User: The target is the bacterial copper chaperone CopZ: MTDVTLKVEGMSCGHCKAAVEKALKGLPGVATVAVDLAAKEVVVRFDGTVTGIDAIKSAIDDAGYDVVS

The starting nanobody, numbered sequentially along its chain, is: EVQLVESGGGLVQAGGSLRLSCAASGFTVSSALMTWYRQAPGKEREWVAAISRRGRIDYADSVKGRFTISRDNSKNTVYLQMNSLKPEDTAVYYCNVLIWISSDDLEPYWGQGTQVTVSS

Predicted structure:
């Protein structure tokens, strides 16, 4: 299992948190997702043999938010 | 009814190329996250490449520089151009879509897969 923290811009409300959580939870290999709106951070634990950080970034972008780091 | 039909798989020698197609119906490919996965015998299904609604393209490290994902909105089809194929690329390749039904609801759909076999 791999843990990453990503900086994400554009998440301004509780609705945004739910959308990001659903997008990432829908990916095969993702175990946990935590969104901190105040810190503009998304913390993801995932199985690196199934998915990777680029898949996670792709899903956040698809939800409409910008991954900064 | 949402459907995904993969095609273009086959047997190819190492170093060769194949183009996979994922023909979609029941939704517009530009309005959803389109992803290719693959599963080799005895292994878990692995993420390969994706193209987002906003046009962001991402690849797994193992295929960067060799594979190219694209979509053709006029044919409602997503492609995976696979070049410089290696025996380790042998797998069933699956097309996947994540469709936003509402701002909070996301539904996944999968195709049946197409076999790619790369011989040495």
């Amino acid at each position: 299992m791999t843990d990453v923290t990503l900086k994400v811009e554009g998440m301004s409300c509780g609705h945004c948190k739910a959308a990001v959580e659903k997008a990432l939870k829908g990916l095969p290999g993702v175990a946990t997702v935590a969104v901190d709106l105040a810190a503009k951070e998304v913390v993801v634990r995932f199985d690196g043999t199934v998915t990777g950080i680029d898949a996670i970034k792709s899903a956040i972008d698809d939800a409409g938010y910008d991954v900064v780091s | 009814e949402v459907q995904l039909v993969e095609s273009g798989g086959g047997l190819v020698q190492a170093g060769g190329s194949l183009r996979l197609s994922c023909a979609a119906s029941g939704f517009t490919v530009s309005s959803a996250l389109m992803t290719w996965y693959r599963q080799a015998p005895g292994k878990e299904r692995e993420w390969v490449a994706a193209i987002s609604r906003r046009g962001r393209i991402d690849y797994a490290d193992s295929v960067k520089g060799r594979f190219t994902i694209s979509r053709d909105n006029s044919k409602n089809t997503v492609y995976l151009q696979m070049n410089s194929l290696k025996p380790e690329d042998t797998a069933v390749y699956y097309c996947n879509v994540l469709i936003w039904i509402s701002s909070d609801d996301l539904e996944p759909y999968w195709g049946q897969g197409t076999q790619v076999t790369v011989s040495s």

Model: All structures and binding effects here are computed, and confirming them would take experiments.

User: What happens with nanobody tyrosine 59 to asparagine and serine 103 to lysine?

Model: Predicted affinity is essentially unchanged, so the starting design remains the reference. Before and after, position 59 only grazes target Asp54, and position 103 target His15.

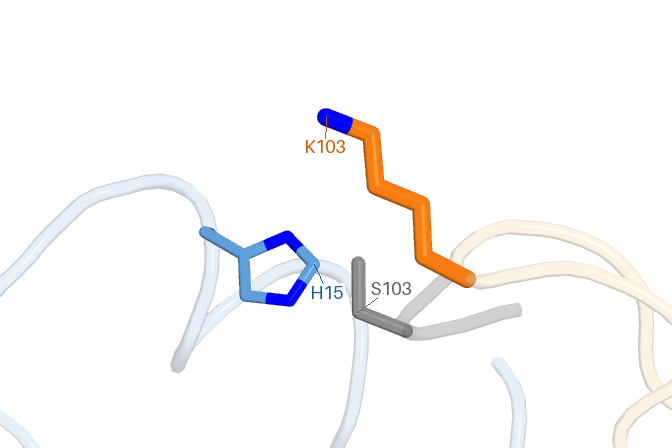
Serine 103 to lysine near target His15, with the old side chain gray, the new orange and the target blue. Only one of the repeated predictions is pictured each time, with dashes for its possible hydrogen bonds; the text counts only contacts that most of the models share.

User: And leucine 33 to methionine, serine 103 to aspartate and aspartate 104 to methionine?

Model: The set is computed to be neutral and is not kept. Met33 adds target Ser58 to leucine's contacts with Ala59 and Asp62. Asp103 finds no stable partner, while Met104 trades a backbone hydrogen bond to target Lys22 for packing against Ala18.

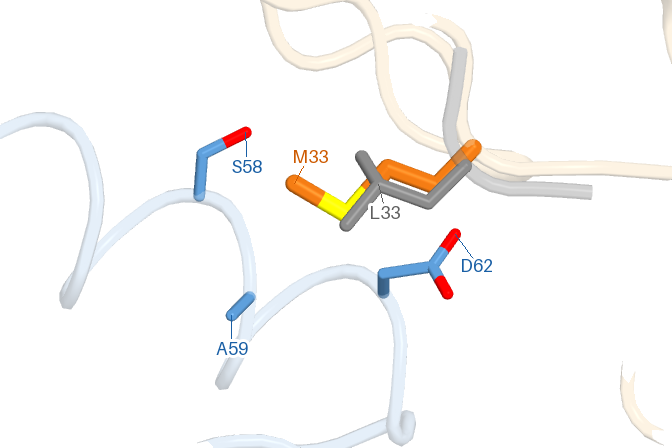
Leucine 33 to methionine beside target Ser58, Ala59 and Asp62.

User: What about leucine 33 to glutamate with arginine 54 to aspartate?

Model: This variant is predicted to bind far more weakly, with no reliable placement on CopZ. In the reference, Leu33 lies against target Asp62, and Arg54 forms salt bridges with target Asp61 and Asp66. That acidic patch probably repels the new carboxylates.

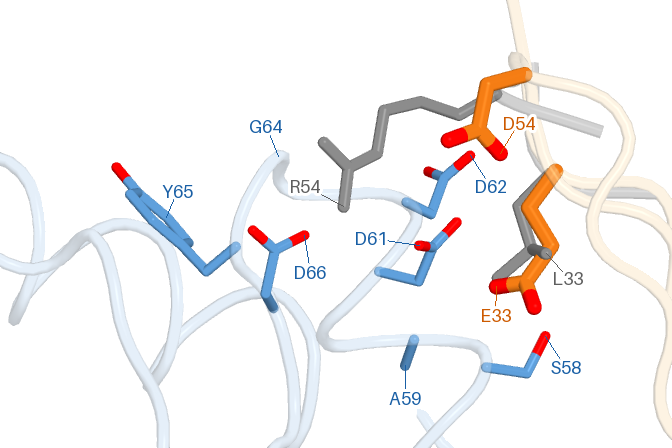
Leucine 33 to glutamate and arginine 54 to aspartate, overlaid on the reference pose near target Asp61, Asp62 and Asp66.

User: Serine 52 to tyrosine with aspartate 105 to tryptophan?

Model: These are expected to reduce affinity sharply, leaving the binding mode uncertain. They remove Ser52's hydrogen bond to target Asp61 and Asp105's salt bridge with target Lys22. Either loss, or crowding by the rings, could be responsible.

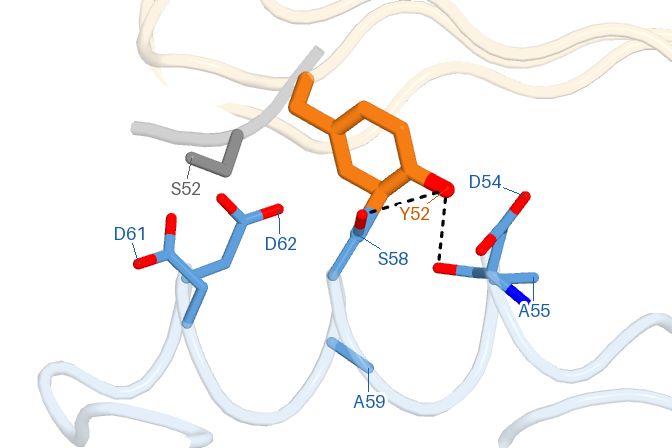
Serine 52 to tyrosine near target Ser58, Asp61 and Asp62.

User: How do alanine 50 to glutamate and aspartate 105 to serine fare?

Model: They are computed to be strongly unfavorable, and no dependable complex emerges. Ala50 only brushes target Ser58, but a long, charged glutamate may not fit there. Serine also gives up the salt bridge to target Lys22.

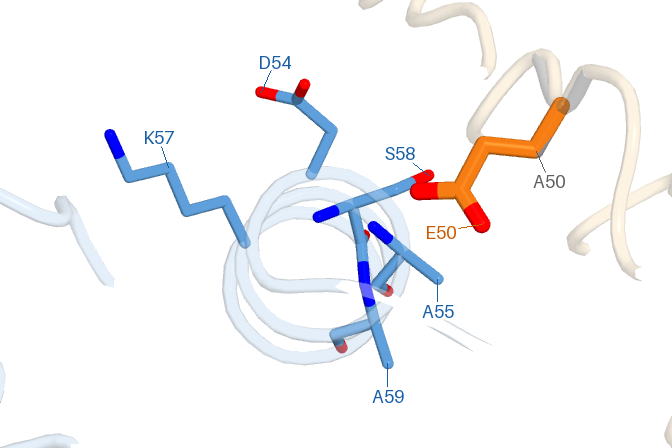
Alanine 50 to glutamate, overlaid on the reference pose near target Asp54 and Ser58.

User: Leucine 33 to tyrosine, tyrosine 59 to valine and aspartate 105 to tyrosine?

Model: Much weaker binding is predicted, without a trustworthy structure. Tyr59 hardly engages CopZ, so likelier causes are a rigid ring against target Ala59 and Asp62, or the lost charge pairing with target Lys22.

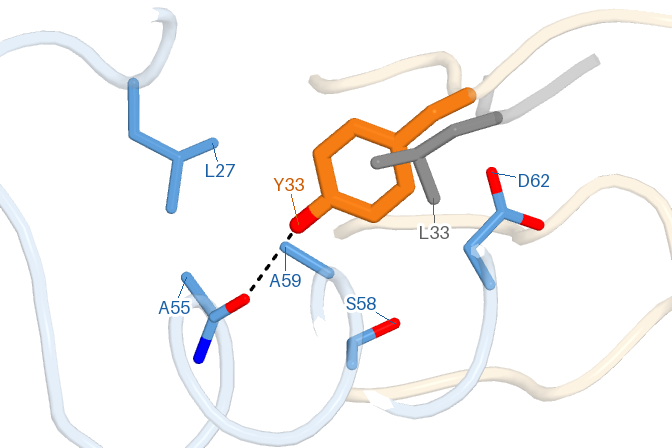
Leucine 33 to tyrosine near target Ser58, Ala59 and Asp62.

User: What of serine 52 to threonine with serine 103 to phenylalanine?

Model: The pair is expected to enhance affinity, and this variant becomes the reference. Thr52 keeps the hydrogen bond to target Asp61 and extends its packing from Asp62 to Ser58 and Asp61. Phe103 rests against target His15, which serine scarcely reaches. Either gain may outweigh Leu33's lost contact with target Ala59.

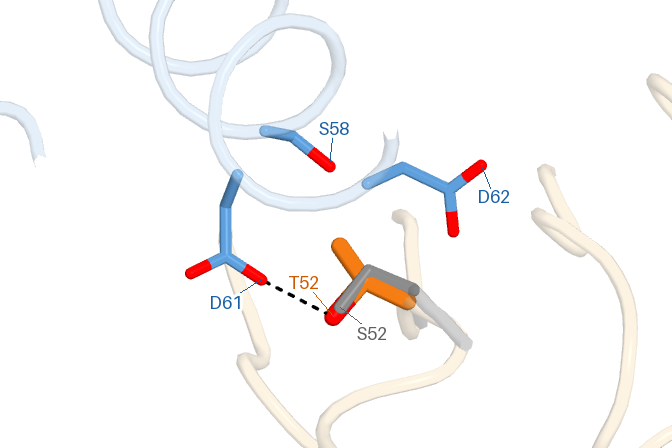
Serine 52 to threonine beside target Ser58, Asp61 and Asp62.

User: Leucine 33 to phenylalanine and arginine 56 to phenylalanine?

Model: This variant is predicted to bind much more weakly than the new reference and cannot be placed reliably. Leu33 and Arg56 contact target Asp62 and Asp61, respectively, and rigid nonpolar rings probably suit those carboxylates poorly.

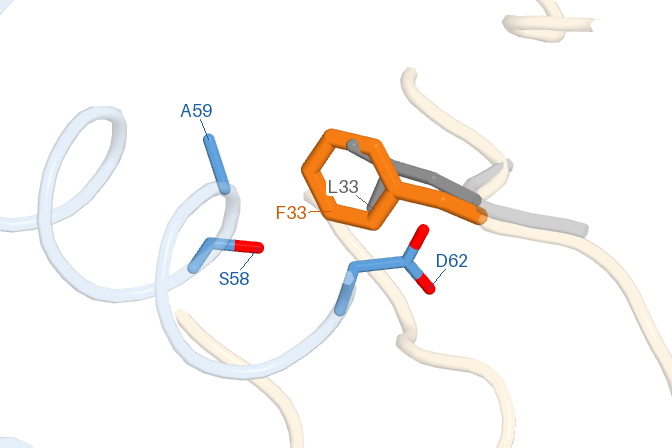
Leucine 33 to phenylalanine, overlaid on the reference pose near target Ser58, Ala59 and Asp62.

User: And leucine 98 to arginine with leucine 106 to isoleucine?

Model: Tighter binding is predicted, and both carry forward. Where Leu98 merely skims target Leu27, Arg98 packs against Gly26 and Leu27 and hydrogen-bonds to the backbone of Ala23 and Gly26. Arginine plausibly suits the carbonyls exposed at this helix end, though its effect is not isolated. Ile106 retains target Lys22 but loses Ala23.

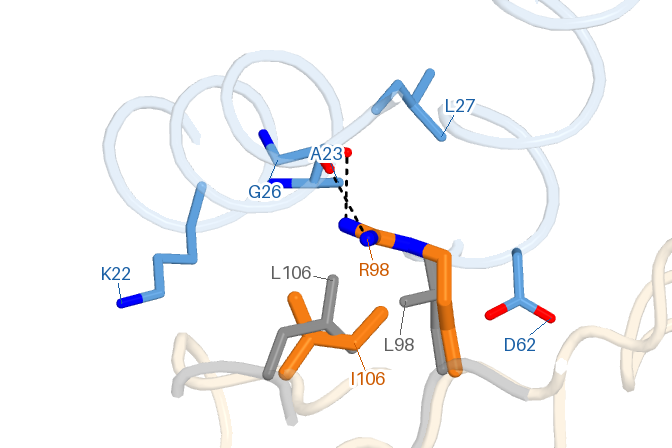
Leucine 98 to arginine and leucine 106 to isoleucine near target Lys22, Ala23, Gly26 and Leu27.

User: Arginine 53 to tyrosine with arginine 54 to threonine?

Model: Together they are expected to reduce affinity greatly, with no credible bound arrangement. In the reference, Arg53 hydrogen-bonds to target Asp62, while Arg54 bridges to target Asp61 and Asp66. Removing both positive charges likely undermines recognition of this patch.

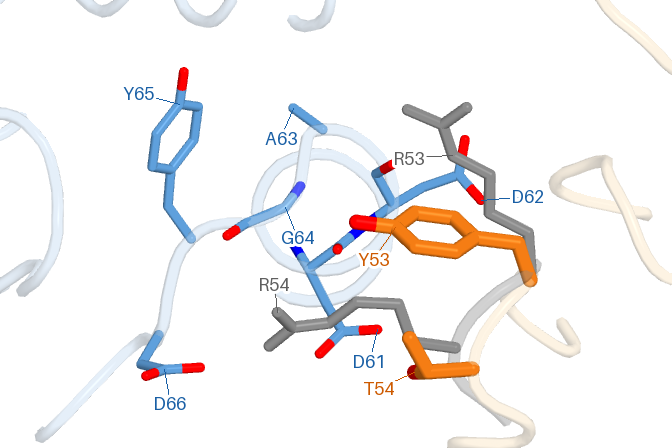
Arginine 53 to tyrosine and arginine 54 to threonine, overlaid on the reference pose near target Asp61, Asp62 and Asp66.

User: How about tyrosine 59 to serine and arginine 98 to lysine?

Model: The computed effect is highly unfavorable, and the pose is uncertain. Lysine keeps the charge but may not reproduce arginine's hydrogen bonds to target Ala23 and Gly26. Losing Tyr59 could also matter, although its faint contact would not explain why.

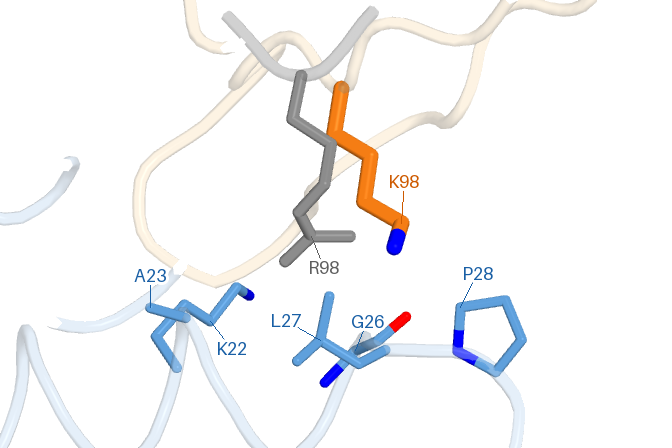
Arginine 98 to lysine, overlaid on the reference pose near target Ala23, Gly26 and Leu27.

User: Arginine 56 to serine and aspartate 104 to serine?

Model: This variant is predicted to bind far more weakly, and its contacts are unresolved. In the reference, Arg56 touches target Asp61, and Asp104 target Ala18 and Ala19. Losing a positive charge beside the acidic patch is one plausible cause.

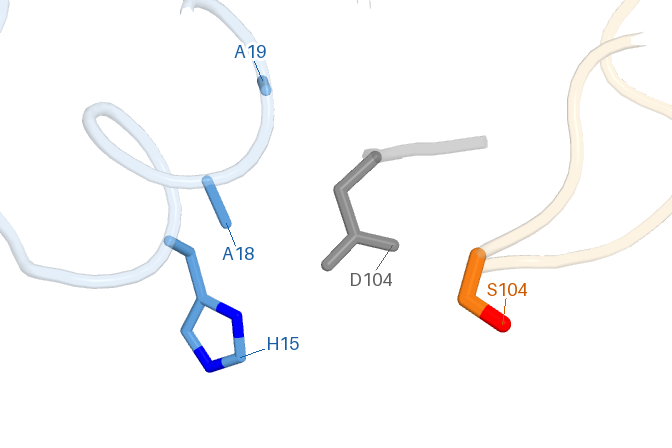
Aspartate 104 to serine, overlaid on the reference pose near target His15, Ala18 and Ala19.

User: Arginine 56 to tyrosine with arginine 98 to glycine?

Model: A large drop in affinity is expected, with no convincing docked structure. Tyrosine removes the charge near target Asp61, and glycine has no side chain to reach target Ala23 and Gly26. Both may contribute.

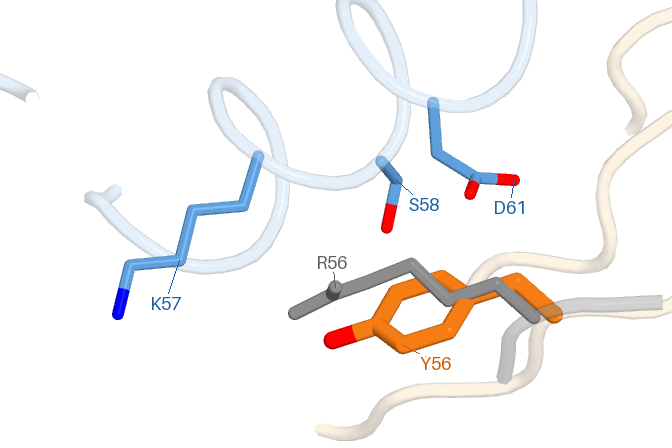
Arginine 56 to tyrosine near target Lys57, Ser58 and Asp61.

User: What about alanine 50 to aspartate and threonine 52 to tyrosine?

Model: They are computed to be very unfavorable, leaving no well-defined pose. Both positions face target Ser58. As in earlier variants, an acid at 50 or a ring at 52 may disrupt a close fit made by small residues.

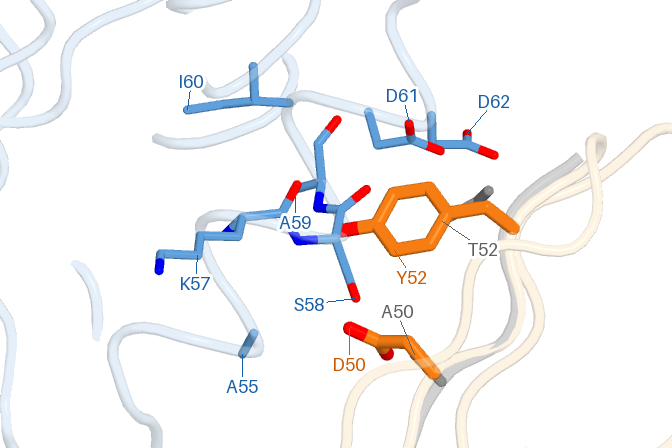
Threonine 52 to tyrosine and alanine 50 to aspartate, overlaid on the reference pose near target Ser58, Asp61 and Asp62.

User: Leucine 33 to methionine, aspartate 58 to tyrosine and aspartate 104 to serine?

Model: This variant is predicted to bind more tightly and becomes the reference. Nanobody Asp58 sits near the like charge of target Asp54, whereas Tyr58 lies against target Lys57, Ser58 and Asp61. Met33 adds target Ser58 and Ala59, Ser104 keeps target Ala18 and Ala19, and nanobody Arg56 gains a salt bridge with target Asp61. Less repulsion and broader packing probably help, but no substitution can be credited alone.

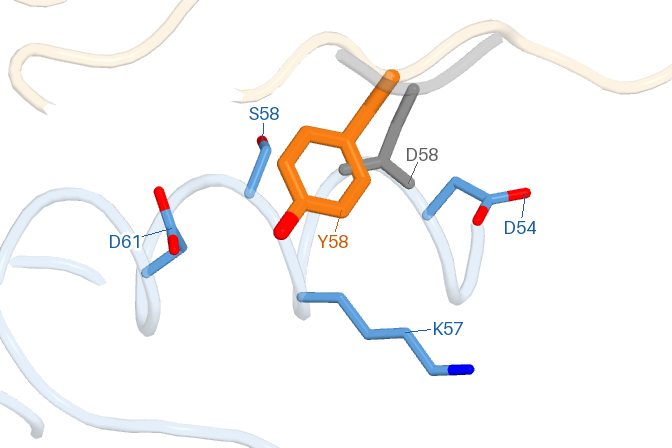
Aspartate 58 to tyrosine near target Asp54, Lys57, Ser58 and Asp61.

User: And methionine 33 to serine with arginine 54 to histidine?

Model: These are expected to reduce affinity greatly, so the reference stands. Ser33 keeps target Asp62 but loses Ser58 and Ala59. His54 still hydrogen-bonds to target Asp61, but this shorter, mostly neutral side chain forfeits the salt bridges with Asp61 and Asp66.

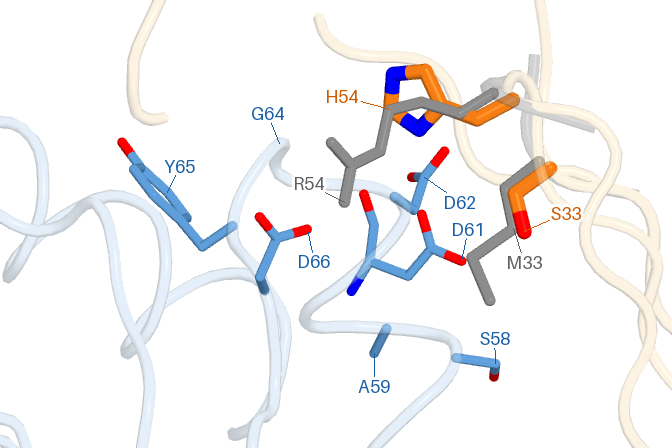
Arginine 54 to histidine and methionine 33 to serine near target Ser58, Ala59, Asp61 and Asp66.

User: Which design is best overall?

Model: It carries Met33, Thr52, Tyr58, Arg98, Phe103, Ser104 and Ile106, and is predicted to bind far more tightly than the start, with a confidently modelled interface: EVQLVESGGGLVQAGGSLRLSCAASGFTVSSAMMTWYRQAPGKEREWVAAITRRGRIYYADSVKGRFTISRDNSKNTVYLQMNSLKPEDTAVYYCNVRIWISFSDIEPYWGQGTQVTVSS

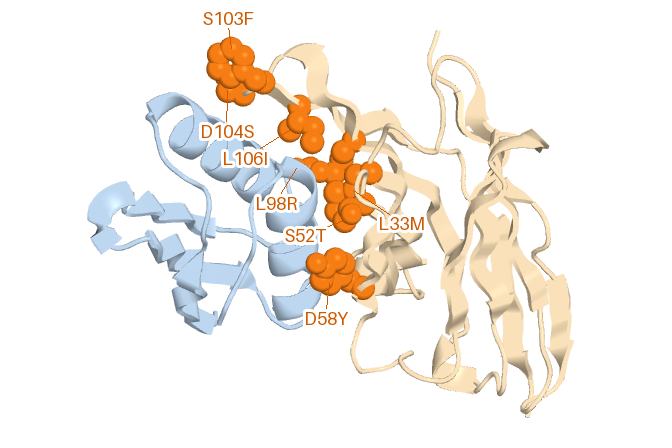
The final complex, with CopZ pale blue, the nanobody pale orange and substituted side chains as orange spheres.

User: What does CopZ want from a binder?

Model: The predictions favor nanobody arginines at 53, 54 and 56 facing target Asp61, Asp62 and Asp66. Along the helix bearing target Ser58, they favor flexible Met33, small Ala50 and Thr52, and aromatic Tyr58. On the other helix, Arg98 bonds to the target backbone, Asp105 pairs with target Lys22, and Phe103 and Trp100 cover target His15, Ala19 and Ala23. The unchanged framework contributes Trp47 against target Val50, and Tyr37 and Trp110 against target Pro28.

Because the substitutions come in groups, single-position preferences remain inferences. The predictions argue against new acids at nanobody positions 33, 50 and 54, rings at 33, 52 and 56, and giving up Asp105 or the interface arginines.